# Shaping a minibinder against a Eubacteriales glutaredoxin

Our target was a glutaredoxin from Eubacteriales: MSKKVIVYGNQGCPDCVKLKELFDREGIRYGEVDVLAGLGHFKKFLLLRDTHKEAFGPIIAQGKIGIPAVVVDDTDVYAELKADEADLSLFR

We began with this 83-residue minibinder: DDEEEIKRIIELLKQLFKELRRQNKENLDELKKRKKSHGIEEAIRKVKRRFKQIQRNFKNFLYIIEKNNPEGAKIFNDFLDDN

The predicted pose of the binder on its target:
Amino acid sequence: MSKKVIVYGNQGCPDCVKLKELFDREGIRYGEVDVLAGLGHFKKFLLLRDTHKEAFGPIIAQGKIGIPAVVVDDTDVYAELKADEADLSLFR
Amino acid sequence: DDEEEIKRIIELLKQLFKELRRQNKENLDELKKRKKSHGIEEAIRKVKRRFKQIQRNFKNFLYIIEKNNPEGAKIFNDFLDDN
Repeated sequence: MSKKVIVYGNQGCPDCVKLKELFDREGIRYGEVDVLAGLGHFKKFLLLRDTHKEAFGPIIAQGKIGIPAVVVDDTDVYAELKADEADLSLFR
Repeated sequence: DDEEEIKRIIELLKQLFKELRRQNKENLDELKKRKKSHGIEEAIRKVKRRFKQIQRNFKNFLYIIEKNNPEGAKIFNDFLDDN
């Protein structure tokens, strides 16, 4: 069975584009949340940050926002996931 | 309460905008170092177009902020105009 994968990001973010291109190339299915589509979308991303301090803490400490962020099966969260560091087995 | 939440949202939007601007500038600078070609020039145009969309997205948030915090909206608008 394939994993449920949701990517929080925006098409203006080069890191987000690179990750999406990797997932497309590798056949990983995912849903997208555009964090800049509206206030509700931005607040949904902020709730993710606020409820997953372990994943986002190091990112926030660096003064970064944490996109792209990937949520797997509504439980596992990977903040600021870099395409060149991604373990694809986590998303299959 | 609502005012504190809006202030937090404004600060995080400013942080996000700065990060996206930095990433796009770095991407653009790297492309400009490459040997000129139709492909590289098209990639440069695409990066510039994507960043203009980012600026529009942030300006749209201004209307929402203005309704709930006019002073915050003024600060955010001034930030966007300066950057």

The site included the target's stretch from N10 to V17, a loop and helix running from V35 to D50, and a loop carrying K64, I65 and I67. The binder met it with helices 1 and 2. Every structure and outcome here was computed, and no affinity was measured. Each design made one replacement in the running best, initially the starting sequence, and was compared with it.

## Q23G

The first design, Q23G, was predicted to leave binding about the same. Glutamine in helix 1 had rested against target P14, which glycine only grazed. Binder N24 also lost its contacts, while binder E19 and R50 gained some, perhaps in compensation. We kept glutamine.

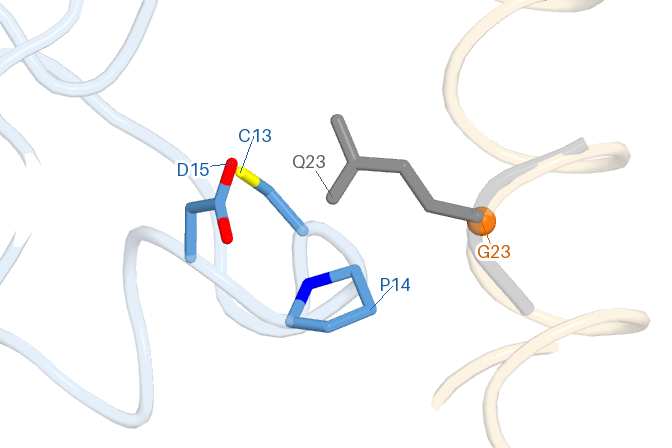
Q23G near target C13, P14 and D15, with the old side chain gray, the new one orange and target residues blue. Here and below, any dashes link polar atoms that lie close in one sampled model; the description keeps to bonds found in a majority of the models.

## E5S

We expected little change in affinity from E5S. This helix 1 glutamate had only brushed target K43, and serine made no lasting contact, so there was apparently little to lose. Glutamate stayed.

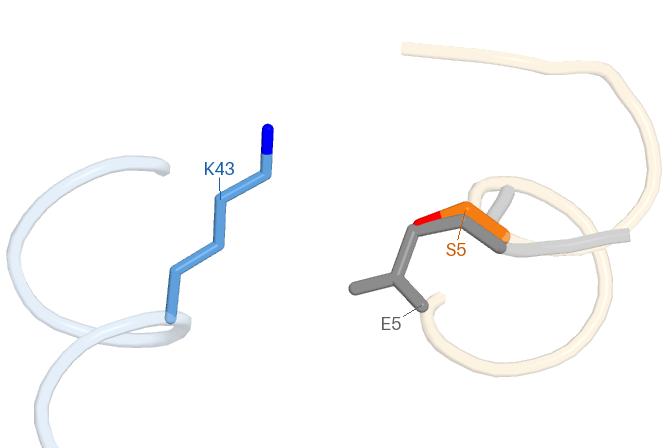
E5S beside target K43.

## L13V

With L13V, predicted binding held steady. Valine, like leucine, lay against target F42 from helix 1, suggesting that a smaller hydrophobic side chain sufficed. Binder N57 gained a hydrogen bond to target N10, but the running best did not change.

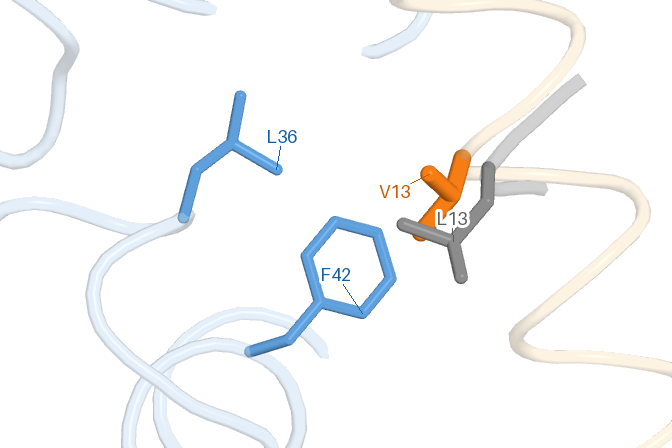
L13V with target L36 and F42.

## L12Y

L12Y was predicted to impair binding. From helix 1, leucine had bridged target F42, L46 and I65. Tyrosine kept F42 and L46 but reached R49 instead of I65. Its larger, polar-tipped ring probably fitted this hydrophobic patch less well, and leucine remained.

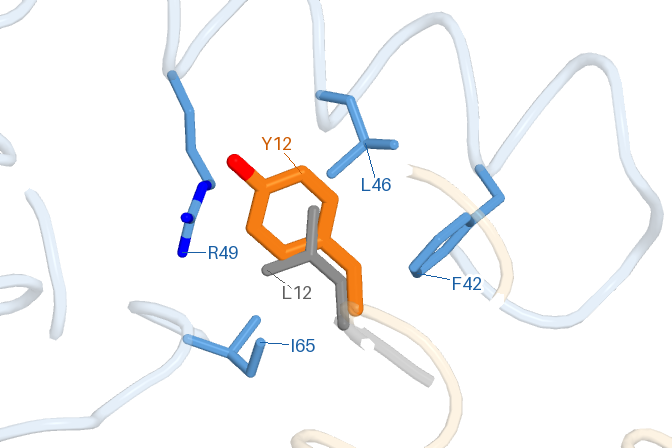
L12Y among target F42, L46, R49 and I65.

## R8Q

The replacement R8Q was expected to reduce affinity. Arginine in helix 1 had formed a salt bridge with target D50, although it also sat near the positive charge of target R49. Neutral glutamine engaged neither. The attraction seemed to outweigh the repulsion, so arginine stayed.

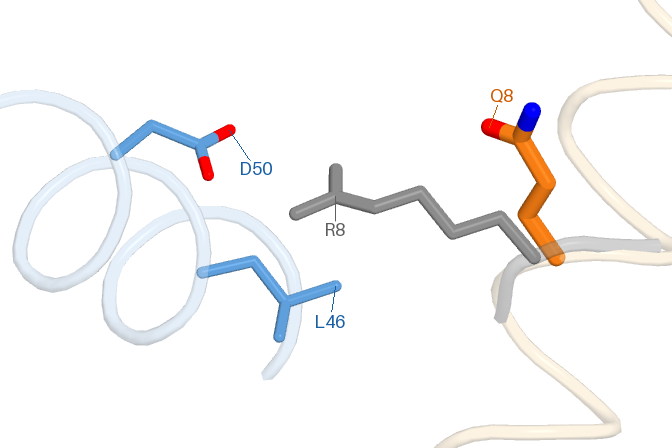
R8Q near target L46 and D50.

## N57L

In helix 2, N57L made no real difference to predicted binding. Asparagine had leaned on target L36, whereas leucine merely skimmed target N10. New contacts elsewhere, including a hydrogen bond from binder R50 to the backbone of target Q11, may have offset the loss. We retained asparagine.

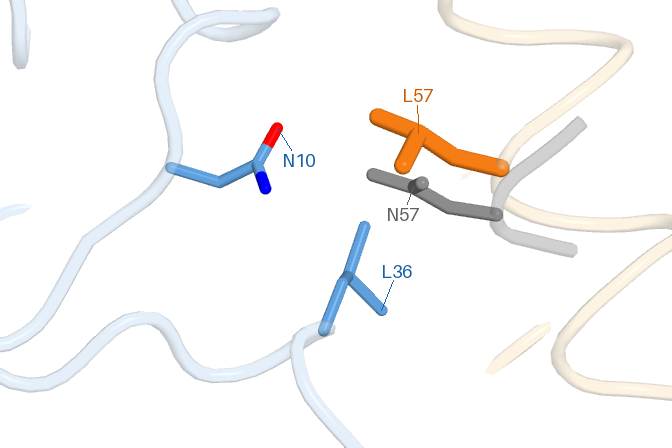
N57L with target N10 and L36.

## I9E

For I9E, the prediction was impaired binding. Isoleucine in helix 1 had nestled against target L39, F42 and K43. Glutamate made a salt bridge with K43 but gave up L39 and F42, and the ion pair apparently could not repay that lost hydrophobic contact. The replacement was dropped.

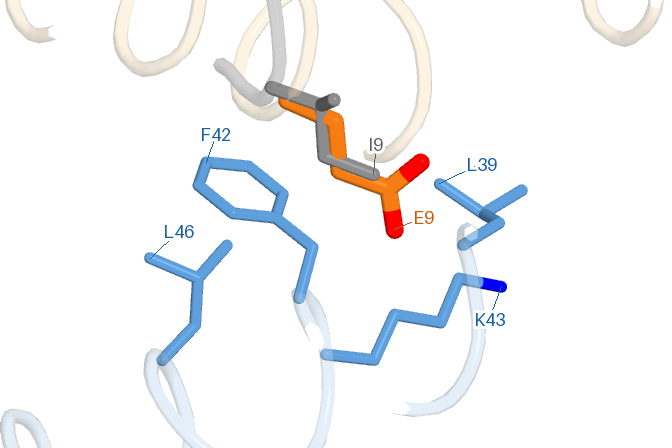
I9E facing target L39, F42, K43 and L46.

## F58A

F58A was predicted to improve binding greatly. Phenylalanine in helix 2 had touched target L36, and alanine had no lasting target contact. However, binder F17 now reached L36, and binder R50 met target G12. Removing the bulky ring may have made room for the helices to settle more closely onto the site. This design became the running best.

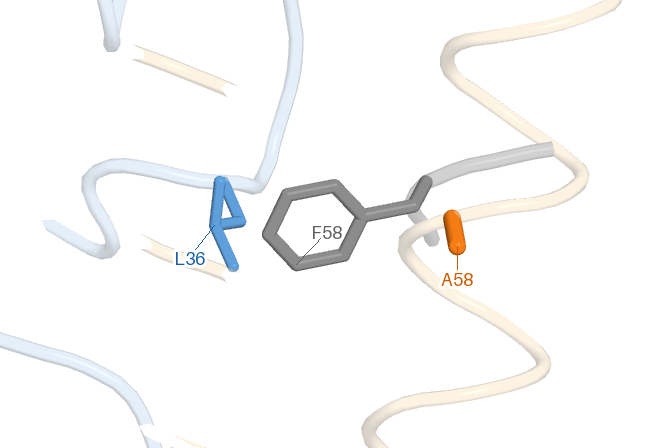
F58A next to target L36.

## F61Q

On that new background, F61Q was expected to reduce affinity sharply. This helix 2 phenylalanine had spread across target L36, G38, L39 and F42. Glutamine only skirted L36, A37 and G38, and binder N57 lost hold of L36 too. A flexible, polar side chain seemed a poor substitute for a broad nonpolar face. Phenylalanine stayed.

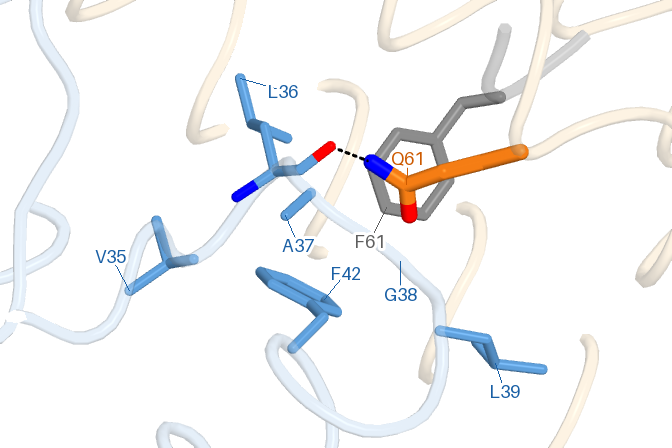
F61Q with target V35, L36, A37, G38, L39 and F42.

## L16K

L16K severely impaired predicted binding. Leucine in helix 1 had sat among target L36, I65 and I67. With lysine, the binder could not be placed reliably, so we had no new contacts to interpret. Burying a charge among those hydrophobic residues was the likely problem, and we kept leucine.

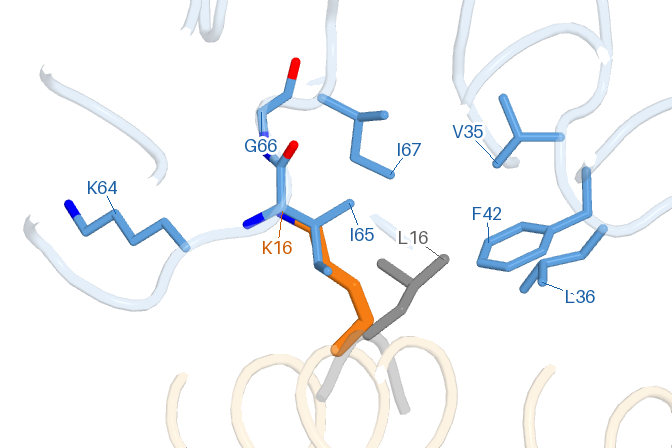
L16K, laid onto the earlier design's pose, with target V35, L36, F42, K64, I65, G66 and I67.

## N24L

Expected affinity hardly moved with N24L. Asparagine in helix 1 had touched target P14 and hydrogen-bonded to the backbone of target G12. Leucine kept only the proline contact, which binder N27 now shared. The hydrogen bond looked dispensable, but the running best stood.

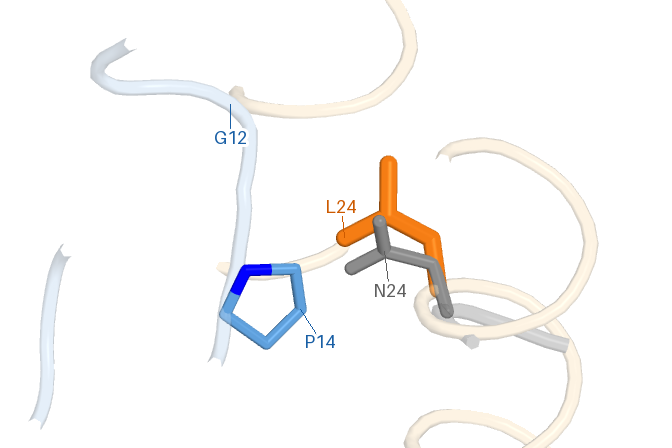
N24L beside target G12 and P14.

## L20M

The L20M design was predicted to bind about as well as the running best. Leucine in helix 1 had contacted target C13, and the longer methionine added target G12, while binder F61 lost target F42. Either nonpolar side chain seemed acceptable, and leucine remained.

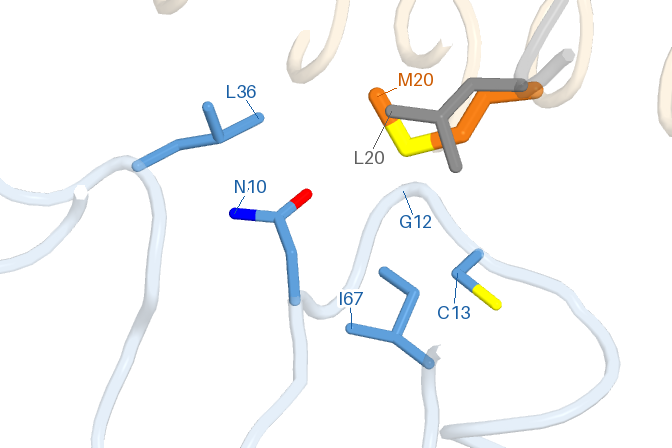
L20M with target N10, G12, C13, L36 and I67.

## I9L

I9L was expected to reduce affinity. Leucine met the same target residues as isoleucine, L39, F42 and K43, although binder I64 slipped away from L39. Those contacts explained the result only partly. Taken with I9E, it suggested that shape mattered here as well as hydrophobicity. We kept isoleucine.

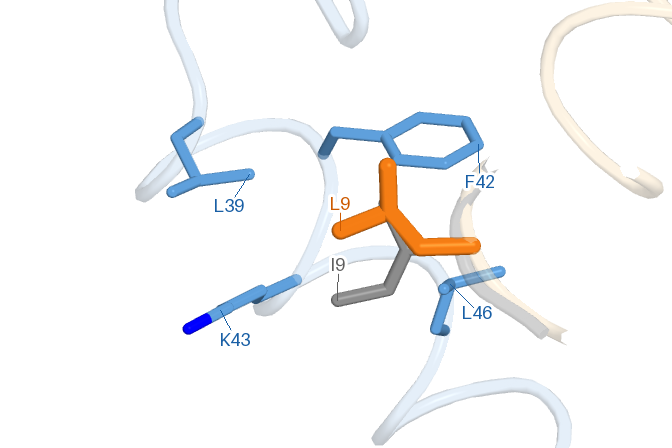
I9L facing target L39, F42, K43 and L46.

## L13D

A large loss of binding was predicted for L13D. Leucine had lain against target F42, and with aspartate no dependable arrangement of the complex emerged. Since valine had been tolerated, the likely cost was a charge pressed against an aromatic ring and shielded from water. Leucine stayed.

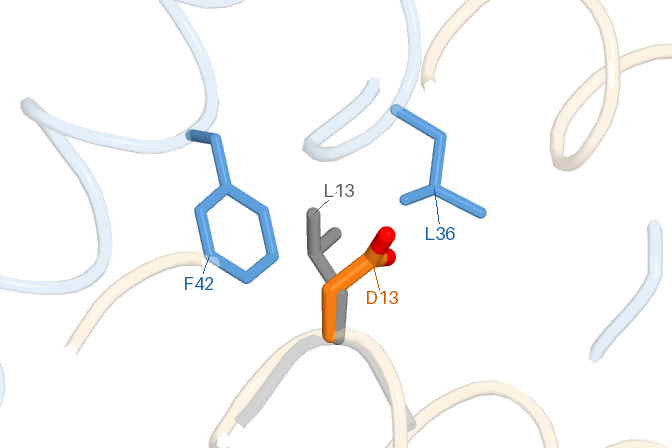
L13D with target L36 and F42.

## L16I

L16I left expected affinity essentially unchanged. Isoleucine preserved leucine's contacts with target L36 and I65 but missed I67, and binder L12 lost target I65. Set beside lysine, this suggested a pocket that needed hydrophobic character but forgave a change in branching. We did not adopt it.

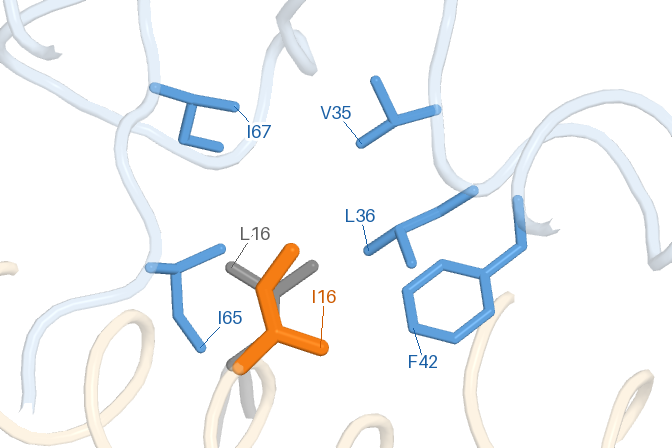
L16I among target V35, L36, F42, I65 and I67.

## E5D

Predicted binding was also similar with E5D. The shorter aspartate kept the negative charge but lost glutamate's faint contact with target K43. As with serine, little seemed to depend on that contact, and the running best was unchanged.

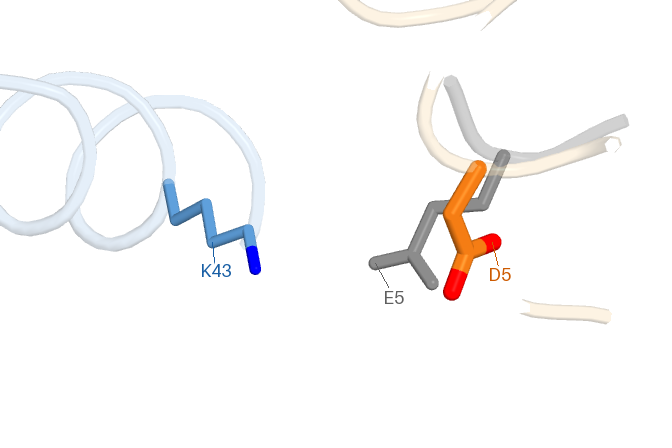
E5D beside target K43.

## N27R

N27R had no appreciable effect on expected affinity. Asparagine in helix 1 had just grazed target P14, and arginine found no stable partner on the target. The position probably lay at the fringe of the interface. Asparagine remained.

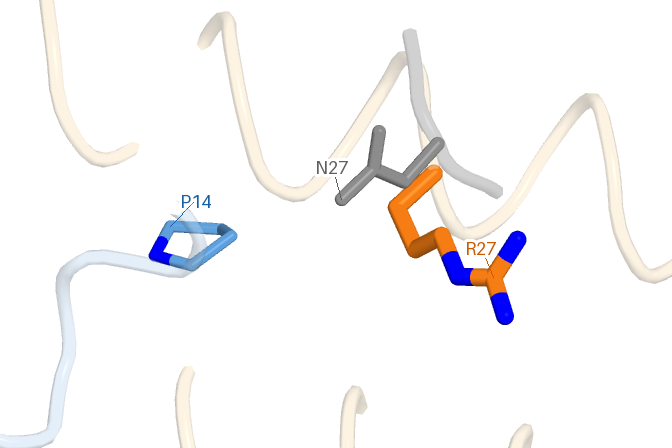
N27R near target P14.

## Q15I

Q15I was expected to enhance affinity. Glutamine in helix 1 had rested on target I65, and isoleucine contacted both I65 and K64. A nonpolar side chain plausibly suited I65 and the hydrocarbon part of that lysine better. Binder E19 also no longer sat near the like charge of target E80, although that had happened with N24L and L16I without benefit. This design, carrying F58A as well, became the running best.

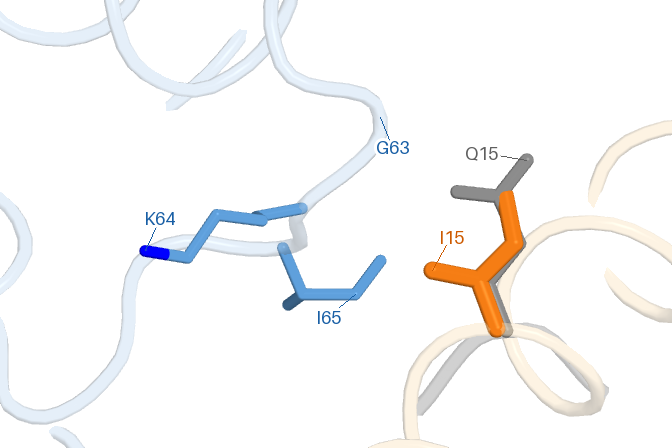
Q15I with target G63, K64 and I65.

## K14R

K14R was predicted to impair binding. Neither lysine nor arginine at this helix 1 position held any contact with the target, so the contacts offered no explanation. We kept lysine.

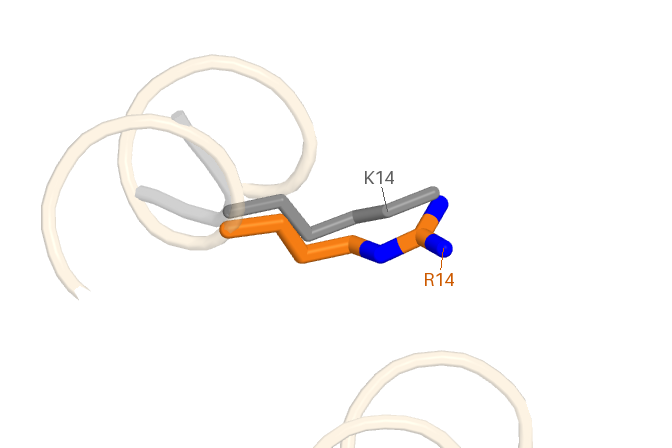
K14R, with no target residue close enough to be drawn.

## The final design

The best design overall carried F58A and Q15I: DDEEEIKRIIELLKILFKELRRQNKENLDELKKRKKSHGIEEAIRKVKRRFKQIQRNAKNFLYIIEKNNPEGAKIFNDFLDDN

Its interface was modelled with confidence, and it was predicted to bind far better than the starting design.

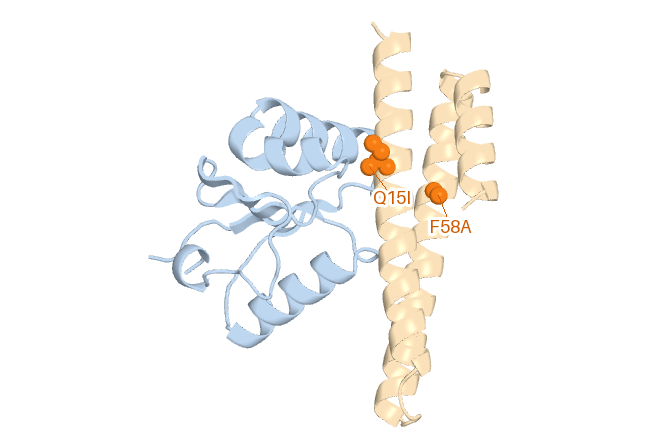
The final complex, with the target pale blue, the binder pale orange and side chains that differ from the start shown as orange spheres.

So what did this target want? The predictions favored a hydrophobic surface over target L36, L39, F42, L46, I65 and I67, supplied by binder positions 9, 12, 13, 16 and 61. They preferred isoleucine at 9, leucine over tyrosine at 12, and phenylalanine over glutamine at 61. Position 13 accepted leucine or valine, and position 16 leucine or isoleucine.

Around that core, the predictions favored isoleucine at binder position 15 against target K64 and I65, arginine at 8 paired with target D50, and a small alanine at 58, which appeared to let binder F17 reach target L36. Binder positions 5, 20, 23, 24, 27 and 57 tolerated the replacements tried.

The choices to avoid were charges at binder positions 9, 13 and 16, a polar side chain at 61, the bulky ring at 58 and, for reasons unknown, arginine at 14. Above all, the predictions favored nonpolar side chains sized to fit, even where that meant giving up a direct contact.